Designing a nanobody against a Sporomusa CAP domain

The site on this CAP domain-containing protein from Sporomusa posed a mixed chemical problem. Aromatic and aliphatic side chains lay among histidines and exposed backbone, so a binder had to cover greasy surface while satisfying the polar groups it buried. All structures were computed, and each gain or loss in binding reflects a model's assessment of the interface, not a measurement.

Target sequence, possibly one domain of the protein: MNKDRADNGLTALKSNVQLTKLAEDYAQDMIKRGYFSHYNPEGLSPFQRMNNAGITYKTAGENLAINTSVAAAEKAFMNSSGHRANILNSTYTDVGVGVVRSPGGSVYVVQEFISK

Starting nanobody: QVQLVESGGGLVQPGGSLRLSCAASGSISSSDLMGWYRQAPGKQRELVAHILGASLANYADSVKGRFTISRDNAKNTVYLQMNSLKPEDTAVYYCNEQKGVRALDKPDEDEDDSSWGQGTQVTVSS

Modelled complex:
Amino acid sequence: MNKDRADNGLTALKSNVQLTKLAEDYAQDMIKRGYFSHYNPEGLSPFQRMNNAGITYKTAGENLAINTSVAAAEKAFMNSSGHRANILNSTYTDVGVGVVRSPGGSVYVVQEFISK
Amino acid sequence: QVQLVESGGGLVQPGGSLRLSCAASGSISSSDLMGWYRQAPGKQRELVAHILGASLANYADSVKGRFTISRDNAKNTVYLQMNSLKPEDTAVYYCNEQKGVRALDKPDEDEDDSSWGQGTQVTVSS
């Protein structure tokens, strides 16, 4: 992630504890309640979930992946234009990453981005 | 774009079994998330099971131990074996294909690059 930003002349994203907790909680919820979506069963978007967690931001974004391994998920993110666009967004300052393995063996990866 | 066609639905007695098939018009990538969803009248569509690769399957709690999802890449087909069927399993069952990645960066922007079949009716009644 930050290597690709450096290669494109961008500052590194700061690891953010609140965003990391949000990302891990969301990955666990998707596994527990059996969904793969930016919107939870209550219809809450990542923006609403950040607001509910008291996270302040100017702009925000979210990447989701489900794959066989973390390495495979990272490769899939960089091969997807929408996910690459979030990683290379020059306005973002902070990121949180959640990684959780499902009982079935698949890996869920959540990336939460904000600008302050 | 992959086209998906479901089959194998029908009327079955409680405790019975059915096997649903989902035929794809093109190659299904091992990185694609293949799934079965269902929608009963007056309810929202819900996940039943999904599978990544050959064997990484997850199930809704309501069907665990009764349903099995599988895929046969040589036939471009995904299956749902449904055992011990109950009246509560009555619904239209949909096959779904989606990429294993999603991105969102604007409140009003949805990314939906998934493919859906037209559905097959399953009715569990005595």
């Amino acid at each position: 992630m930050n290597k690709d930003r450096a290669d494109n002349g961008l500052t590194a994203l700061k690891s953010n504890v609140q965003l990391t907790k949000l990302a891990e909680d969301y990955a666990q919820d998707m596994i527990k309640r059996g969904y793969f979506s930016h919107y939870n069963p209550e219809g809450l978007s990542p923006f609403q979930r950040m607001n509910n967690a008291g996270i302040t931001y100017k702009t925000a974004g979210e990447n989701l992946a489900i794959n066989t391994s973390v390495a495979a998920a990272e490769k899939a993110f960089m091969n997807s234009s929408g996910h690459r666009a979030n990683i290379l967004n020059s306005t973002y300052t902070d990121v949180g990453v959640g990684v959780v393995r499902s009982p079935g063996g698949s890996v869920y990866v959540v990336q939460e981005f904000i600008s302050k | 774009q992959v086209q998906l066609v479901e089959s194998g639905g029908g009327l079955v007695q409680p405790g019975g079994s059915l096997r649903l098939s989902c035929a794809a018009s093109g190659s299904i990538s091992s990185s694609d998330l293949m799934g079965w969803y269902r929608q009963a009248p007056g309810k929202q569509r819900e996940l039943v099971a999904h599978i990544l690769g050959a064997s990484l399957a997850n199930y809704a709690d309501s069907v665990k131990g009764r349903f099995t999802i599988s895929r046969d890449n040589a036939k471009n087909t995904v299956y749902l074996q449904m055992n011990s069927l109950k009246p509560e399993d009555t619904a239209v069952y949909y096959c779904n294909e989606q990429k294993g990645v999603r991105a969102l960066d604007k409140p009003d922007e949805d990314e939906d690059d998934s493919s859906w079949g037209q559905g097959t009716q399953v009715t569990v009644s005595s």

Numbering runs sequentially along each chain, without an antibody scheme. The starting design was the first lead, and its CDR3 loop made most of the contacts.

1. Asn58Ser/Arg102Phe changed both CDR2 and CDR3. Asn58 had hydrogen-bonded to the target's Ser102, Gly104 and Ser106, while Arg102 lay against its Phe36, His38 and Leu64. The variant was predicted to bind far more weakly. No reliable pose emerged, so neither change could be singled out.

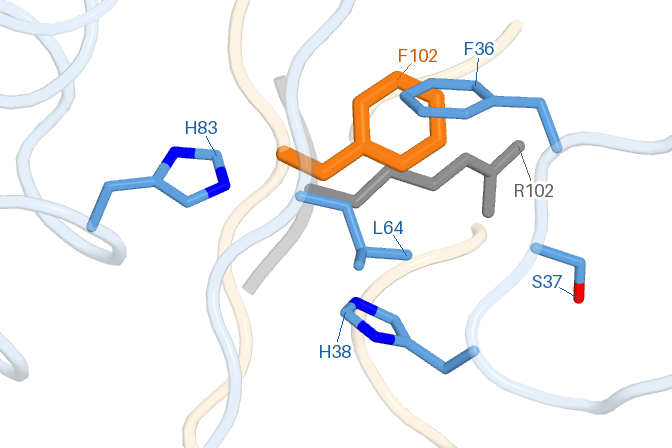
Arg102Phe near target Phe36, His38 and Leu64, with the old side chain gray, the new one orange and target residues blue. In every panel, a dashed line is a polar contact in that particular model; the text counts only contacts that most of the models share.

2. Val101Ala/Leu104Arg/Asp105Gly altered the middle of CDR3. Val101 had nestled among target Ala65, Ala76, Phe77 and His83, and Leu104 among His38, Tyr39, Pro46 and Phe47; Asp105 only grazed the target. This combination underperformed in silico. Ala101 barely reached the surface, and Arg104 hydrogen-bonded to target Tyr39 but left Phe47, so lost nonpolar packing may have contributed.

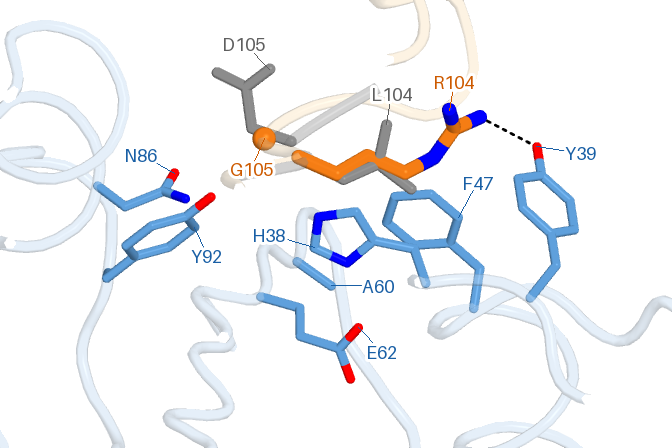
Leu104Arg and Asp105Gly with target His38, Tyr39, Phe47 and Glu62.

3. In Gly100Leu/Val101Pro, the glycine had paired with the backbone of target Ile66, and the valine had filled the Phe77 pocket. Predicted binding was worse. Pro101 stayed in the pocket, but Leu100 traded the backbone bond for packing on target Phe36 and Ile66, suggesting a disturbed loop path.

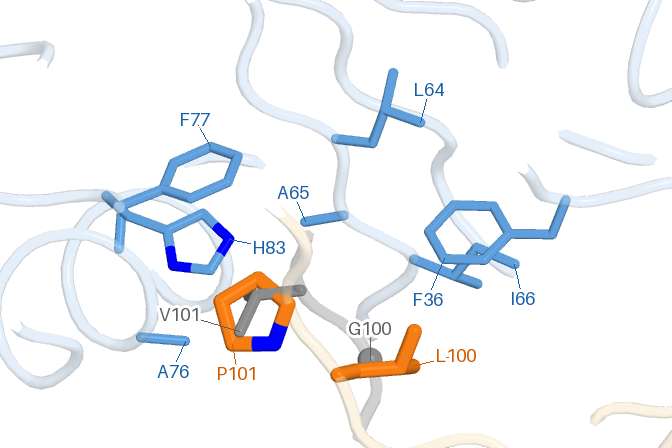
Val101Pro and Gly100Leu with target Phe36, Ile66, Phe77 and His83.

4. Gly100Pro/Arg102Tyr replaced the same glycine and the arginine resting on target Phe36, His38 and Leu64. It underperformed the current lead in silico. Both positions kept their backbone bonds, and Tyr102 also reached target Ser37, so the contacts did not explain the loss.

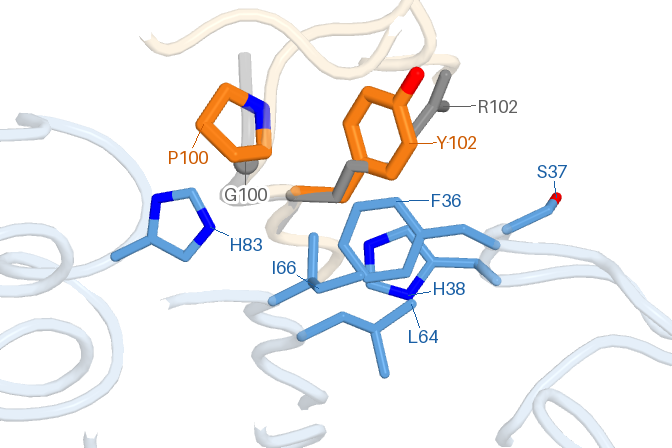
Arg102Tyr and Gly100Pro with target Phe36, Ser37, His38 and Ile66.

5. Asn58Asp/Ala103Ser changed the asparagine bonded to target Ser102, Gly104 and Ser106, and an alanine whose backbone bonded to target His38 and His83. The variant was predicted to bind more tightly and became the current lead. Asp58 lost the Ser106 bond, while Ser103 added bonds to target Asn63, Asn86 and the Gly82 backbone. A small hydroxyl plausibly suited this polar recess, though neither change was tested alone.

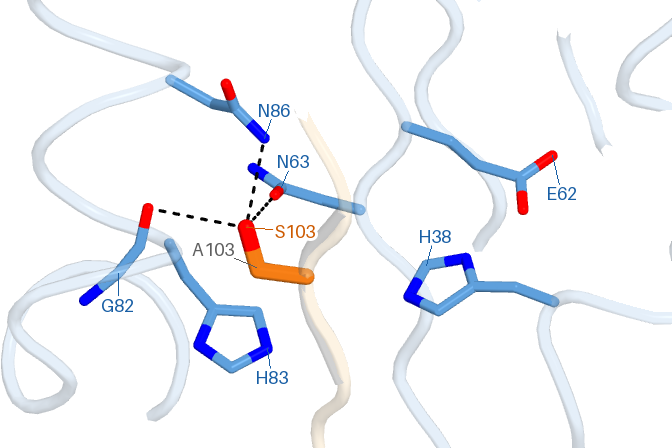
Ala103Ser with target His38, Asn63, Gly82, His83 and Asn86.

6. Leu52Met/Ser103Asp exchanged a leucine lying on target Ile66 and Asn67, along with the new serine in the polar recess. Predicted binding was about unchanged, and the lead stayed. Met52 packed as leucine had. Asp103 kept the backbone bonds to the target histidines but lost the serine's extra bonds, which suggested those were dispensable.

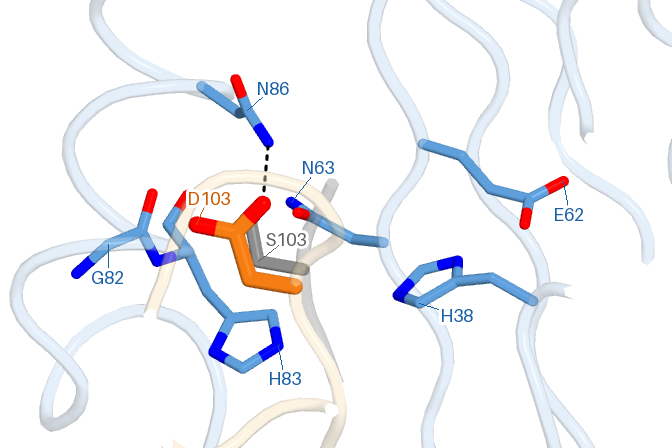
Ser103Asp with target His38, Asn63, His83 and Asn86.

7. Asp58Gln/Gly100Tyr/Asp110Glu lengthened three residues. Asp58 had bonded to target Ser102 and Gly104, Gly100 had paired with Ile66, and Asp110 had brushed Tyr39. The result was predicted to bind worse. Gln58 exchanged target Gly104 for Tyr108, Tyr100 reached Ala76, and Glu110 made no lasting contact. The binder's Leu56 also left target Gly105, so CDR2 may have sat less snugly.

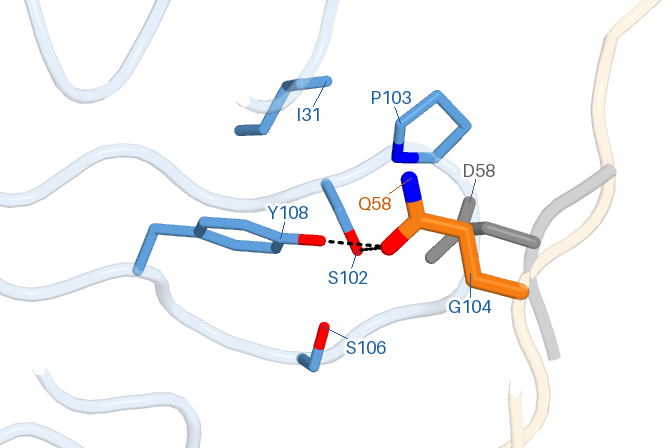
Asp58Gln with target Ser102, Gly104, Ser106 and Tyr108.

8. Leu56Trp/Asp110Trp put large rings where Leu56 had touched target Thr68 and Gly105 and Asp110 had skimmed Tyr39. In silico, this variant underperformed. Trp56 found only the same partners and Trp110 leaned on target Tyr39, so the added bulk apparently bought little; the contacts showed no clear cause for the decline.

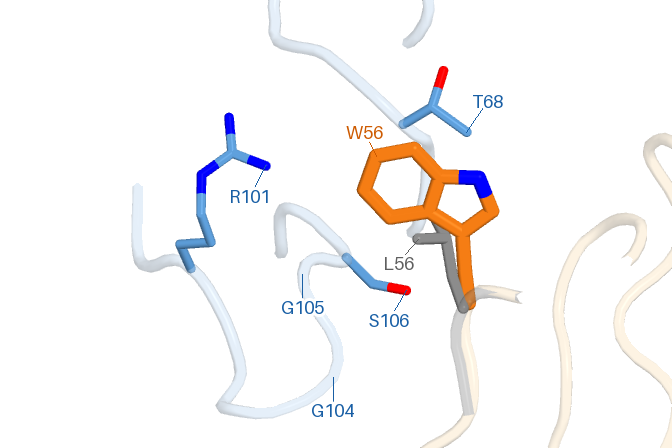
Leu56Trp with target Thr68, Gly104, Gly105 and Ser106.

9. His50Asp/Gln98Phe/Glu109Tyr replaced a histidine bonded to target Tyr108 and two residues in light contact with its Phe36 and Tyr39, respectively. Predicted binding was much worse, and the complex could not be placed with confidence. Losing the histidine's bond was one possible cause, but no contacts were available to check it.

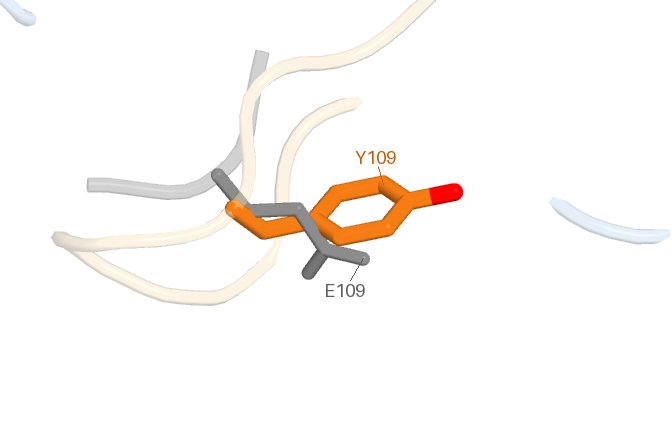
Glu109Tyr, with no target residue near enough to draw.

10. Val101Ile/Leu104Met varied the residues packed in the target's Phe77 pocket and against its His38, Pro46 and Phe47. The pair outperformed the current lead in silico and took its place. Ile101 kept valine's partners, while Met104 added target Tyr39 and a backbone bond to Asn86. The binder's Glu111 also engaged target Ser37 and His38. Slightly larger or longer nonpolar side chains probably fitted these surfaces more fully.

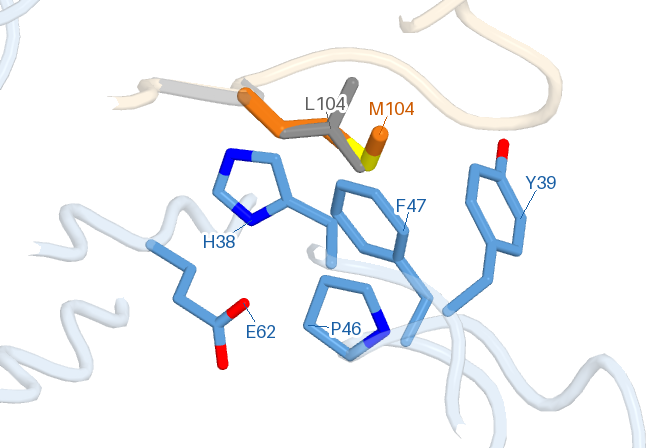
Leu104Met with target His38, Tyr39, Pro46 and Phe47.

11. Lys99Pro/Gly100Ser/Arg102Tyr changed a lysine grazing target Phe36, the glycine paired with Ile66, and the arginine on Phe36, His38 and Leu64. Tighter binding was predicted, making this the current lead. Pro99 remained peripheral, Ser100 kept the backbone pairing, Tyr102 added target Ser37, and the binder's Gln98 bonded to the Phe36 backbone. Tyr102 had also appeared in variant 4, so its neighbours evidently mattered, perhaps by setting the loop's shape.

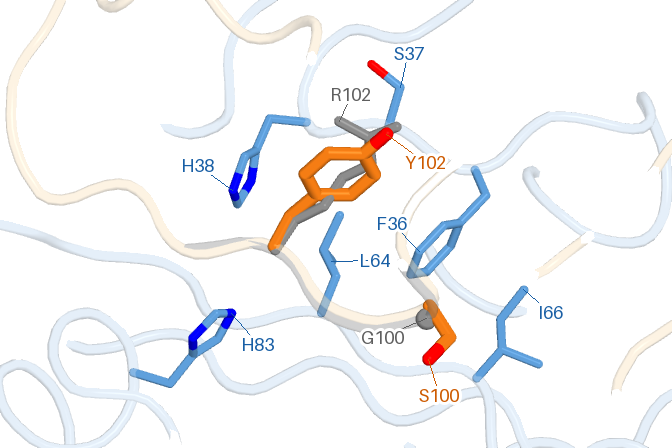
Arg102Tyr and Gly100Ser with target Phe36, Ser37, His38 and Ile66.

12. Ser103Gly/Asp105Ile/Pro107Lys altered the serine now packed on target His83, the loosely engaged aspartate, and a proline on target Phe47. The variant was predicted to bind far worse. Gly103 kept its backbone bonds but lost its packing, Ile105 touched target Ala85 and Asn86, and Lys107 lost contact. The binder's Glu109 and Glu111 also shed bonds, suggesting that this stretch of CDR3 had shifted.

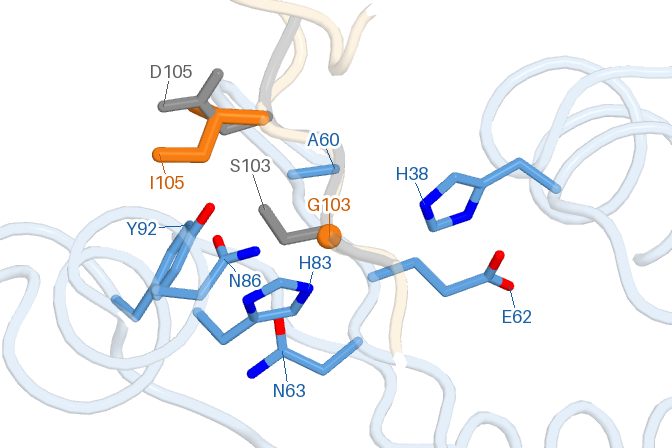
Ser103Gly and Asp105Ile with target His38, His83, Asn86 and Tyr92.

13. Tyr102Met/Glu111Gln replaced the tyrosine on target Phe36, Ser37, His38 and Leu64, and a glutamate bonded to Ser37 and the His38 backbone. Weaker binding was predicted. Met102 retained all the tyrosine's partners, whereas Gln111 barely met target His38, making the lost carboxylate the likelier cause.

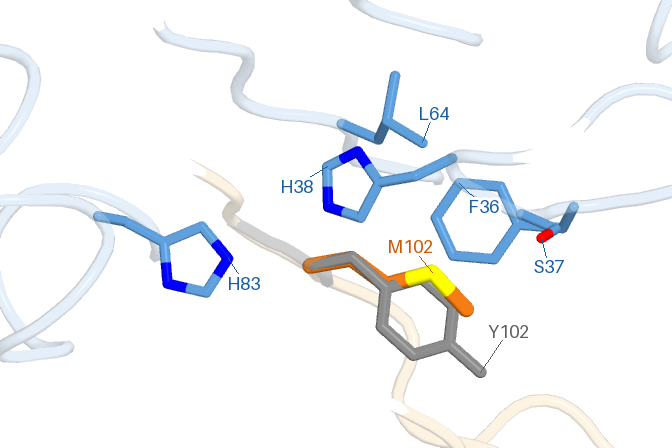
Tyr102Met with target Phe36, Ser37, His38 and Leu64.

14. Leu52Phe/Ile101Asn/Pro107Glu changed residues resting on target Ile66 and Asn67, the Phe77 pocket, and Phe47, respectively. The variant roughly matched the current lead in silico and was not kept. Asn101 lost target Ala76 and Phe77, Glu107 disengaged, and the binder's Glu111 left Ser37. Phe52 gained target Thr68 and the binder's Lys106 reached Phe47, which may have compensated.

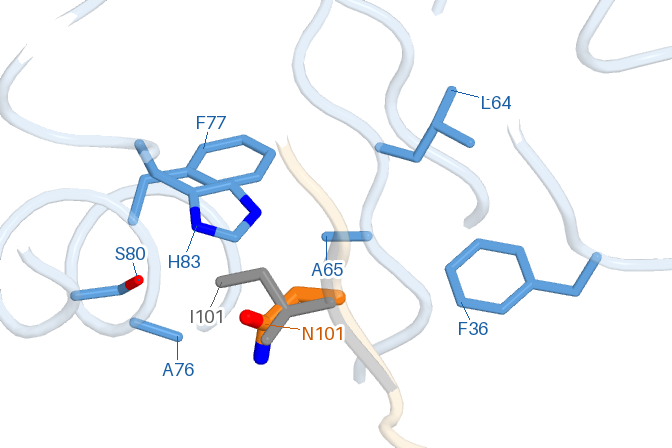
Ile101Asn with target Ala65, Ala76, Phe77 and His83.

15. Leu52Phe/Ile101Pro again replaced the leucine on target Ile66 and Asn67 and the isoleucine in the Phe77 pocket. This version underperformed by a wide margin in silico. Phe52 kept leucine's partners, but Pro101 lost target Ala65, and the binder's Ser100 no longer paired with Ile66. That pairing had also vanished in variant 3, suggesting that proline at 101 distorted the backbone.

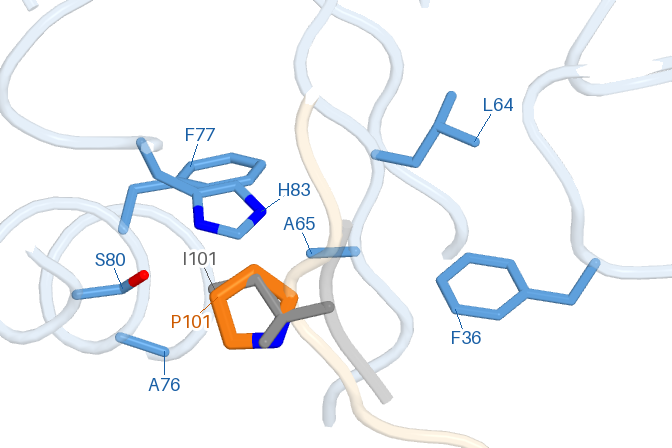
Ile101Pro with target Ala65, Ala76, Phe77 and His83.

16. Tyr102Arg/Glu111Asp restored arginine over target Phe36, His38 and Leu64 and shortened the glutamate spanning Ser37 to Tyr39. It was predicted to bind more weakly. Arg102 bonded to the target's Phe36 backbone as the binder's Gln98 let go, and Asp111 bonded only to His38. The shorter acid's reduced reach probably contributed, though position 102 could have shared the cost.

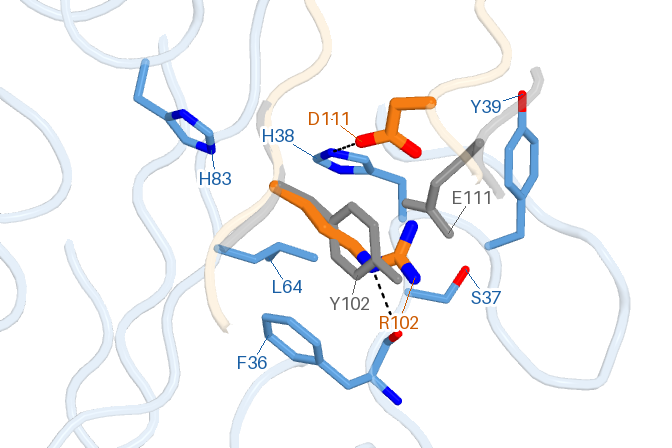
Tyr102Arg and Glu111Asp with target Phe36, Ser37, His38 and Tyr39.

17. Tyr102Lys/Asp105Ser replaced the tyrosine on target Phe36, Ser37, His38 and Leu64, and the aspartate that skimmed the surface near Asn86. Binding was predicted to be about the same, so the lead stood. Lys102 left target Ser37 but kept the backbone bonds and added one to Phe36, while Ser105 stayed marginal. A long aliphatic stem could apparently stand in for the ring.

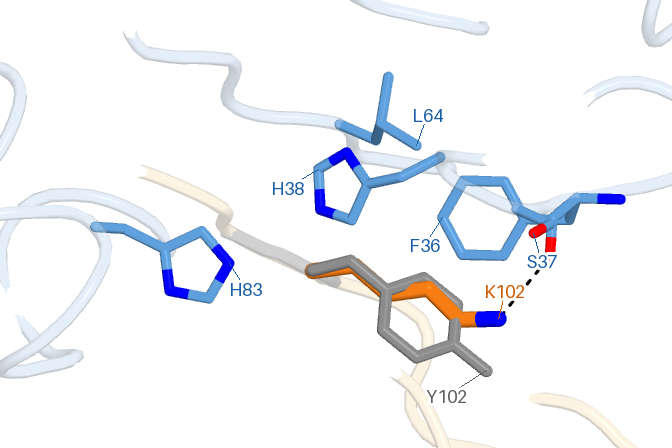
Tyr102Lys with target Phe36, Ser37, His38 and Leu64.

The best design was variant 11, which carried Asn58Asp/Lys99Pro/Gly100Ser/Val101Ile/Arg102Tyr/Ala103Ser/Leu104Met. It was predicted to bind far better than the start, with a confidently modelled interface.

Final nanobody: QVQLVESGGGLVQPGGSLRLSCAASGSISSSDLMGWYRQAPGKQRELVAHILGASLADYADSVKGRFTISRDNAKNTVYLQMNSLKPEDTAVYYCNEQPSIYSMDKPDEDEDDSSWGQGTQVTVSS

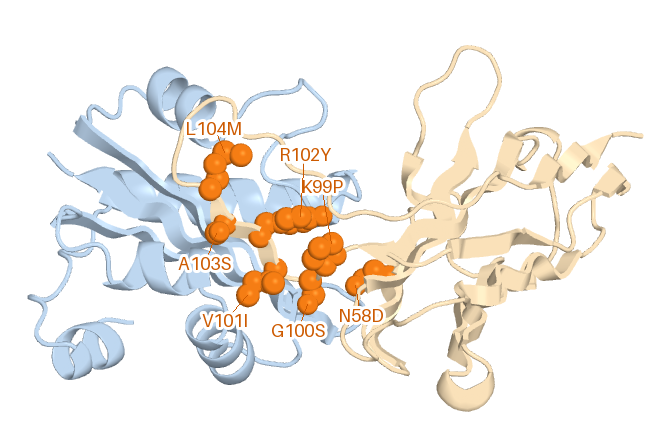
The final complex, with the target pale blue, the binder pale orange and side chains that differ from the start as orange spheres.

The predictions favored a binder whose residues 100 to 104 made backbone hydrogen bonds to target Ile66, Leu64, Glu62, His38 and His83. Along that stretch, they favored a small residue at 100, isoleucine at 101 in the Phe77 pocket, tyrosine or lysine at 102 over Phe36, serine or aspartate at 103, and methionine at 104 against Tyr39 and Phe47. Around it, the best design placed Glu111 by target Ser37, His50 by Tyr108, Asp58 by Ser102 and Gly104, and leucines at 52 and 56.

Changes to avoid, according to the predictions, included proline or alanine at 101, bulk or proline at 100, glycine at 103, arginine at 104, tryptophan at 56 and 110, and glutamine or aspartate at 111. Because every variant combined changes, each of these preferences remained an inference.